Interviewer: What is the target?

Designer: A tetratricopeptide repeat protein from Mycobacteroides, possibly just one domain of it.

Interviewer: And the site?

Designer: A mostly helical surface, with leucines among acidic and other polar side chains. All structures and binding outcomes here are computed, and none has been tested experimentally.

Interviewer: The target sequence is: MSELDWAVQWEAATPDPEILANKPEPSELTASPGLEVENAAARAEYIEALQAYEALVDADLDNPQRRQSVRSVATNEDDARLLLVQLRRLHATNPLARNFALVTSPPRAWAPVQ

The starting design, a 74-residue minibinder, is: SEALQNVIENNAVWFRAFPRIFKRHLPSLKKLAETSGDKELLKLYRKFERGEPASEGDYERFLTLLLEAIAKQQ

Structure prediction before any mutation:
């Protein structure tokens, strides 16, 4: 019996790599214990930087070139069906990931070489 | 399964890239986190709900536990 490839396919926004590369990191929030004022200032600066980053992301999300069809291939039909349920539940209110569907690839067809 | 792990890793990167959307979406996961019986899942849910800084590992662990909880309901 030929095995089919089973997968979940959906439409997702893809982040701009340049924007992602500049995502703020919270390294200052791991500063030494006992520096409560300095840690609070570092946290505020991180939050401000993160808000600026989020504004850039939000502006980029209206760009239709950022939407792509993506596919995750499962081991078998049962795994694909479970993954479909999991992804639909995970993204139930996420506008950036939609149209989750179960898909298959038909069996490979072999032909003689002349 | 390797497919499940790849989905977890890719979705963790993806949600971390869109933190405002993730936070706005987070309430739809609240009932699952609260009723799962998994204390680690609930702790991570509250961390994200409070807007605390989170690593990629936090996202991966959260998604792992969420997807496991969904699987148990099936």
């Amino acid at each position: 019996m030929s095995e089919l490839d089973w997968a979940v396919q959906w439409e997702a926004a893809t982040p701009d790599p340049e924007i992602l590369a500049n995502k703020p990191e919270p390294s200052e929030l791991t500063a030494s214990p006992g520096l409560e004022v300095e840690n609070a200032a570092a946290r505020a600066e991180y939050i401000e930087a993160l808000q600026a980053y989020e504004a850039l992301v939000d502006a980029d999300l209206d760009n239709p070139q950022r939407r792509q069809s993506v596919r995750s291939v499962a081991t078998n039909e049962d795994d694909a069906r479970l993954l479909l349920v999991q992804l639909r539940r995970l993204h139930a209110t996420n506008p950036l990931a939609r149209n989750f569907a179960l898909v298959t690839s038909p069996p490979r067809a072999w032909a003689p070489v002349q | 399964s390797e497919a499940l792990q790849n989905v977890i890793e890719n979705n963790a990167v993806w949600f971390r890239a869109f933190p405002r959307i993730f936070k706005r979406h987070l309430p739809s996961l609240k009932k699952l986190a609260e009723t799962s019986g998994d204390k680690e899942l609930l702790k991570l849910y509250r961390k994200f709900e409070r807007g605390e800084p989170a690593s990629e590992g936090d996202y991966e662990r959260f998604l792992t536990l969420l997807l496991e909880a969904i699987a148990k309901q099936q």

What happens when the binder takes A17W and P19Y?

Designer: Predicted affinity falls sharply, and no reliable binding pose emerges. A17, in the binder's helix 1, sits against target P15 and L20, while P19, in helix 2, meets target E54. Large rings may crowd this junction, though the two effects can't be separated.

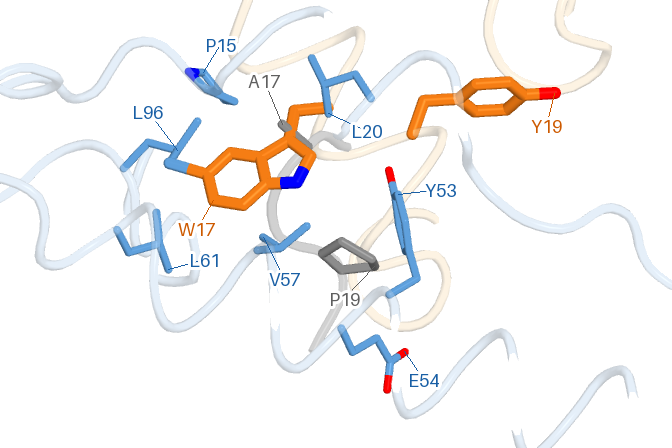
A17W and P19Y near target P15, L20, Y53 and E54, with old side chains gray, new ones orange and target residues blue. The close-ups each come from a single predicted structure, whose polar contacts are dashed; the discussion ignores those that don't recur across predictions.

Interviewer: What about H25S, in helix 2?

Designer: It is expected to enhance affinity, making this variant the current lead. The histidine hydrogen-bonds to target T93 and the L90 backbone, whereas serine only grazes T93 and N94. Binder S28 also loses its bond to T93. These losses don't explain the gain.

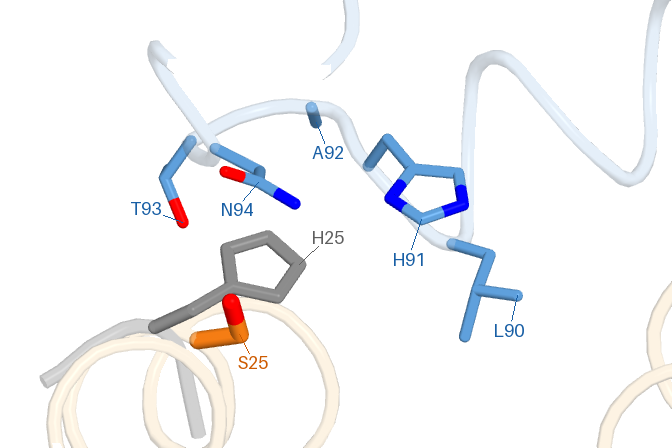
H25S beside target L90, H91, T93 and N94.

Interviewer: And N6S, in helix 1?

Designer: Predicted affinity is essentially unchanged, so N6 stays. Neither side chain makes lasting contact with the target.

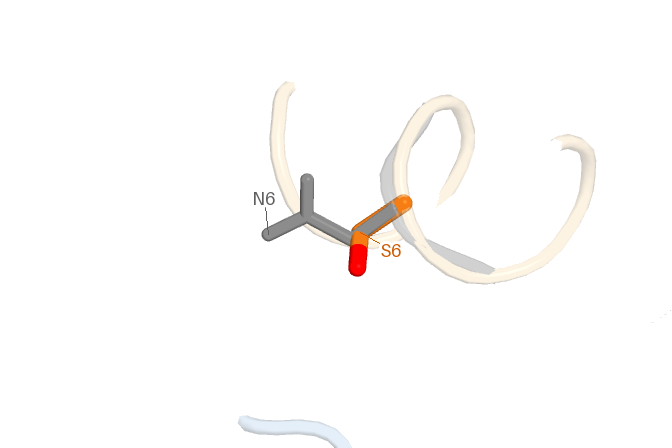
N6S, with no target residue near enough to draw.

Interviewer: How do A3S, R20Y and L67F fare together?

Designer: Predicted affinity rises, and all three join the current lead. In a shifted pose, S3 hydrogen-bonds to target D79, which alanine's side chain cannot do. Y20 gives up arginine's salt bridges to target E54 and D58, but lies against E54, V57 and D58 and hydrogen-bonds to D58. A ring with a hydroxyl plausibly suits that mixed surface. In helix 4, F67 keeps leucine's contacts with target Q86 and L90, minus a backbone hydrogen bond. No single substitution can take the credit.

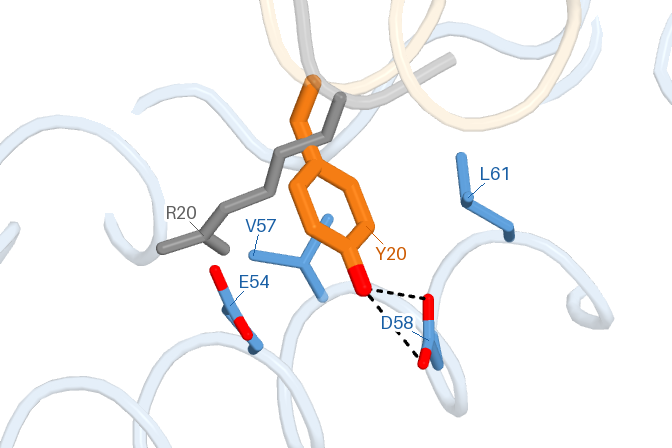
R20Y near target E54, V57, D58 and L61, with the old binder overlaid on the new pose.

Interviewer: What do N11Y and S25Y do?

Designer: The pair is expected to enhance affinity and is carried forward. In helix 1, Y11 keeps asparagine's hydrogen bond to target H91 and also rests against it, though contact with target W10 goes. Y25 trades serine's hydrogen bond to target N94 for contact with H91 and L96. Both rings now meet H91, perhaps burying more surface.

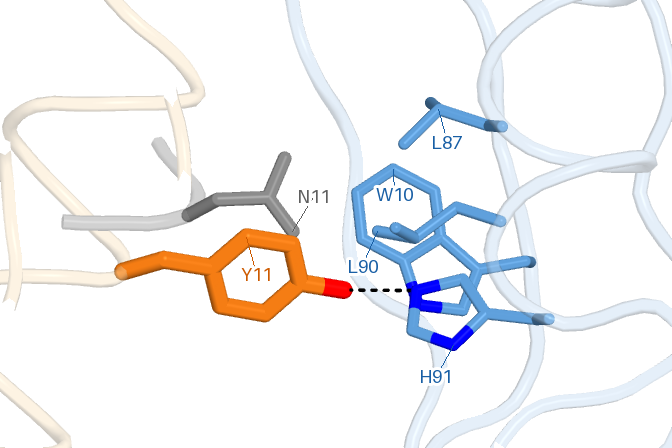
N11Y near target W10, L87, L90 and H91.

Interviewer: What comes of L29V, in helix 2?

Designer: A steep drop in predicted affinity, with no dependable pose. L29 touches target L90. Valine is shorter and less suited to helices, so it may lose that contact or unsettle the binder.

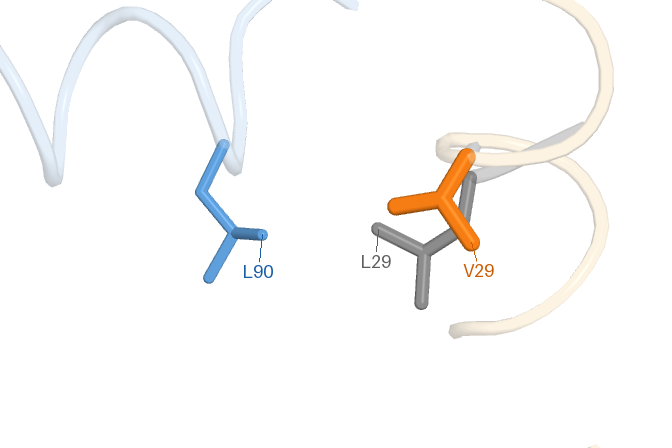
L29V beside target L90, with the variant overlaid on the earlier pose.

Interviewer: And R24Y with S28N, in the same helix?

Designer: They are expected to reduce affinity greatly, and the binder can't be placed with confidence. R24 forms salt bridges with target D58 and D62 and leans on L61, while S28 meets target T93 and N94. Losing the positive charge could matter, but so could enlarging the serine.

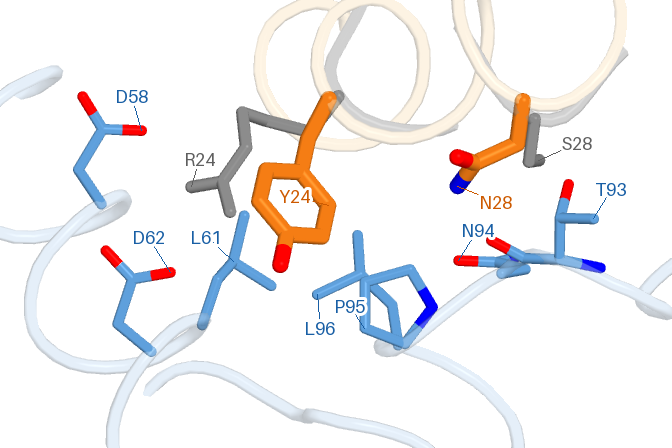
R24Y and S28N near target D58, D62, T93 and N94, with the variant overlaid on the earlier pose.

Interviewer: What about Y25K, L66Y and Q74R?

Designer: Predicted affinity plunges, leaving no trustworthy pose. Lysine replaces the ring against target H91 and L96, tyrosine enlarges a helix 4 residue touching target L90, and arginine replaces a terminal glutamine that brushes target V85 and R89. Added charge or bulk could be responsible.

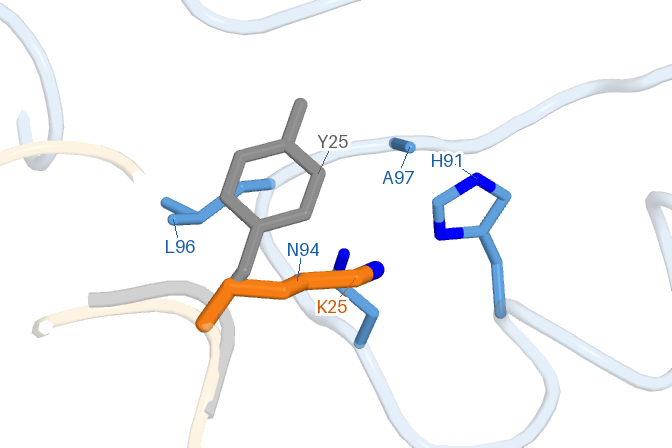
Y25K near target H91, N94, L96 and A97, with the variant overlaid on the earlier pose.

Interviewer: How does P19V do by itself?

Designer: Predicted affinity falls a long way, again without a credible pose. P19 only skims target K23, so contacts don't account for this. Proline's rigidity may shape the start of helix 2, which would also fit the earlier variant containing P19Y.

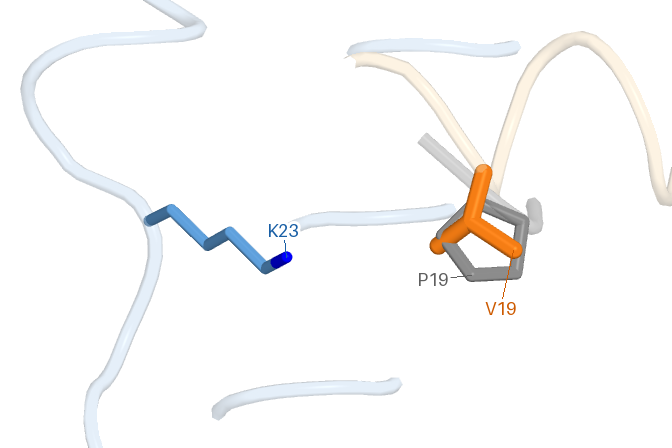
P19V beside target K23.

Interviewer: And V7I, S28G and L in place of F67, so F67L?

Designer: Together they are expected to reduce affinity substantially. V7 touches target L83, but isoleucine meets W10 and L87 instead. G28 loses serine's contact with target N94 and its backbone bond to T93. L67 keeps target Q86 but loses L90. Any of these could contribute, and glycine also tends to weaken helices.

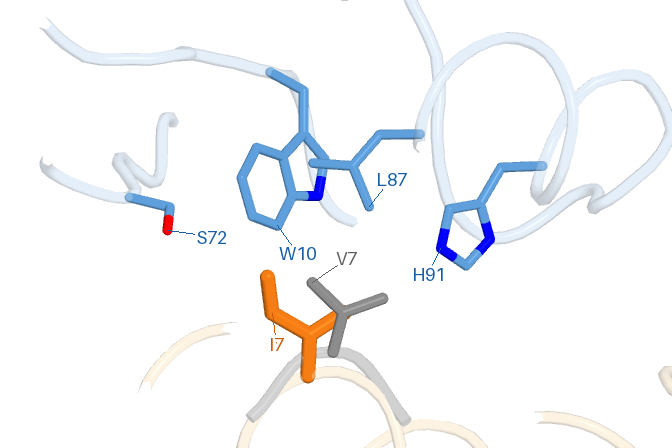
V7I near target W10, S72, L87 and H91, with the old binder overlaid on the new pose.

Interviewer: What happens with Y25T and L66M?

Designer: Predicted affinity falls steeply. M66 still touches target L90, as leucine does, but T25 loses H91 and only brushes N94 and L96. That suggests the missing ring matters, although methionine can't be cleared.

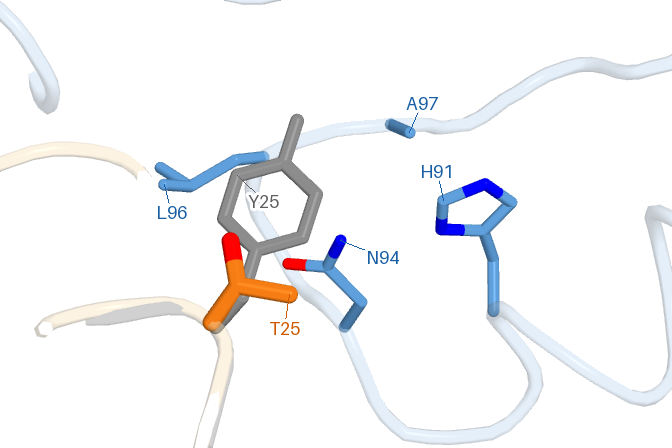
Y25T near target H91, N94, L96 and A97.

Interviewer: And Y25E alone?

Designer: It is expected to reduce affinity markedly. Glutamate keeps contact with target H91 and gains hydrogen bonds to T93 and N94, but loses L96. The pose shifts, and binder S1 and S3 let go of target D79. As with histidine here, more hydrogen bonds needn't mean tighter predicted binding.

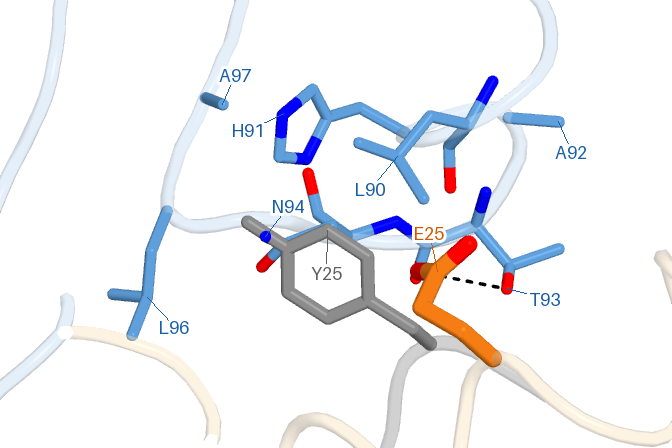
Y25E near target H91, T93, N94 and L96.

Interviewer: What about Q74T, at the binder's end?

Designer: Predicted affinity holds about level, and Q74 is retained. Glutamine grazes target V85 and R89, and threonine just R89, so little seems to depend on either.

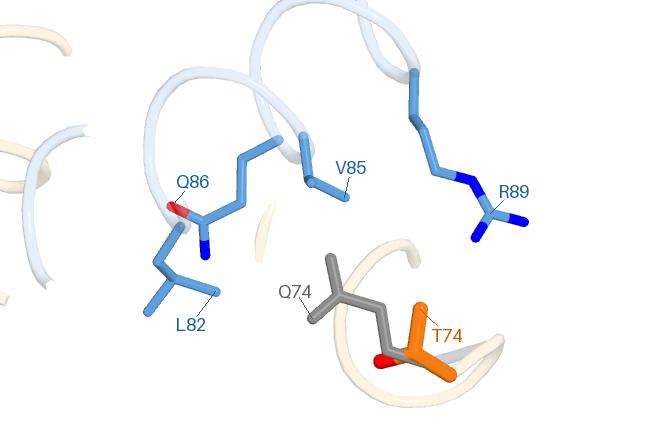
Q74T near target L82, V85, Q86 and R89.

Interviewer: How do S3A, Y20H and L63F fare?

Designer: The predicted loss of affinity is large, and the pose moves. A3 meets target S72 but loses serine's hydrogen bonds to D79 and the T75 backbone. H20 still touches target E54 and V57 and bonds to D58, but no longer lies against it. Position 63, in helix 4, has no stable target contact either way. The freed N-terminus is one plausible cause, but it isn't isolated.

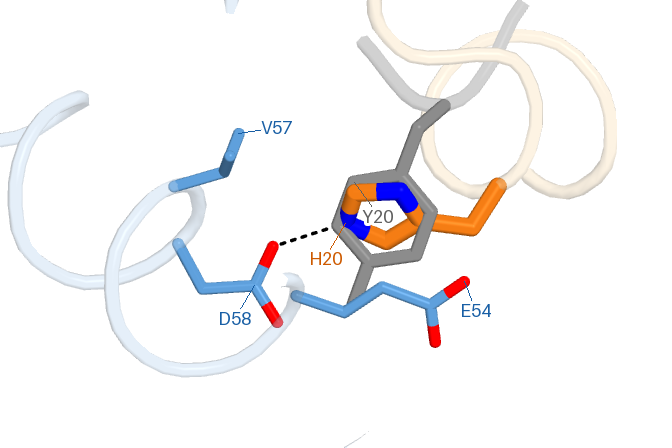
Y20H near target E54, V57 and D58.

Interviewer: What does R24L do?

Designer: Predicted affinity falls, so arginine stays. The salt bridges to target D58 and D62 disappear, and leucine meets target P15, L20 and L96 instead. Those nonpolar contacts apparently don't make up for the charge pairing, which the variant containing R24Y also lacks.

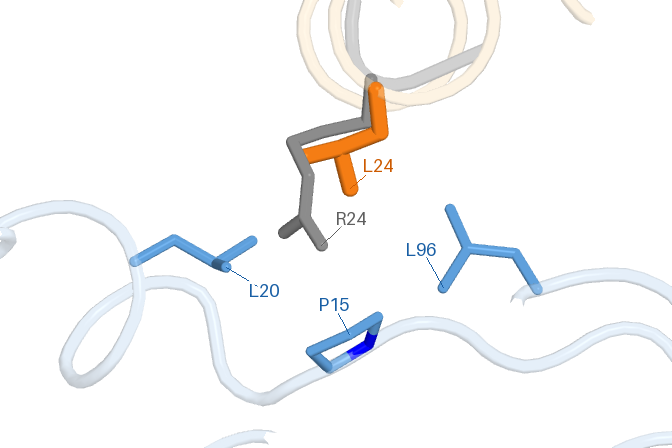
R24L near target P15, L20 and L96, with the old binder overlaid on the new pose.

Interviewer: And Q73F with Q74N?

Designer: They are expected to reduce affinity considerably. Both glutamines lightly touch target R89, whereas F73 rests on Q86 and N74 skims D79 and L83. The binder shifts, and its S1 and S3 lose their bonds to target D79. The new contacts may come at the expense of the N-terminal ones.

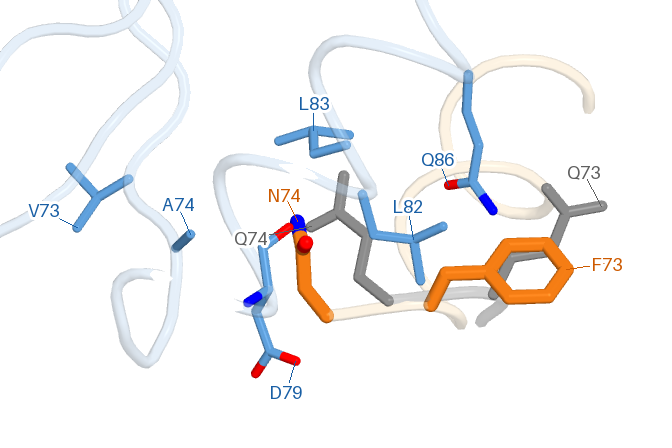
Q73F and Q74N near target D79, L82, L83 and Q86, with the old binder overlaid on the new pose.

Interviewer: Which design comes out best overall?

Designer: The one carrying A3S, N11Y, R20Y, H25Y and L67F. Its modelled interface is confident, and its predicted affinity is far above the starting design's.

Its sequence is: SESLQNVIENYAVWFRAFPYIFKRYLPSLKKLAETSGDKELLKLYRKFERGEPASEGDYERFLTLLFEAIAKQQ

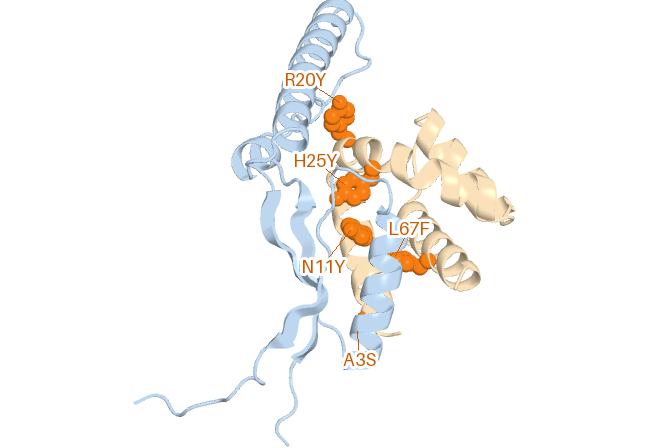
The final complex, with the target pale blue, the binder pale orange and side chains that differ from the start as orange spheres.

Interviewer: So what does this target want from a binder?

Designer: The predictions favor hydrophobic side chains around target L90, supplied by binder L29, L66, F67 and I70, and tyrosines at binder positions 11 and 25 against target H91. At the acidic patch, they favor binder R24 pairing with D58 and D62, alongside Y20 covering E54, V57 and D58. Small hydroxyl groups at binder positions 1 and 3 suit target D79. Support for positions 3, 11, 20 and 67 comes only from combined substitutions.

They argue against replacing binder P19, shortening L29, removing the charge at 24 or putting glutamate at 25. Binder positions 6 and 74 tolerate serine and threonine respectively, with no predicted gain.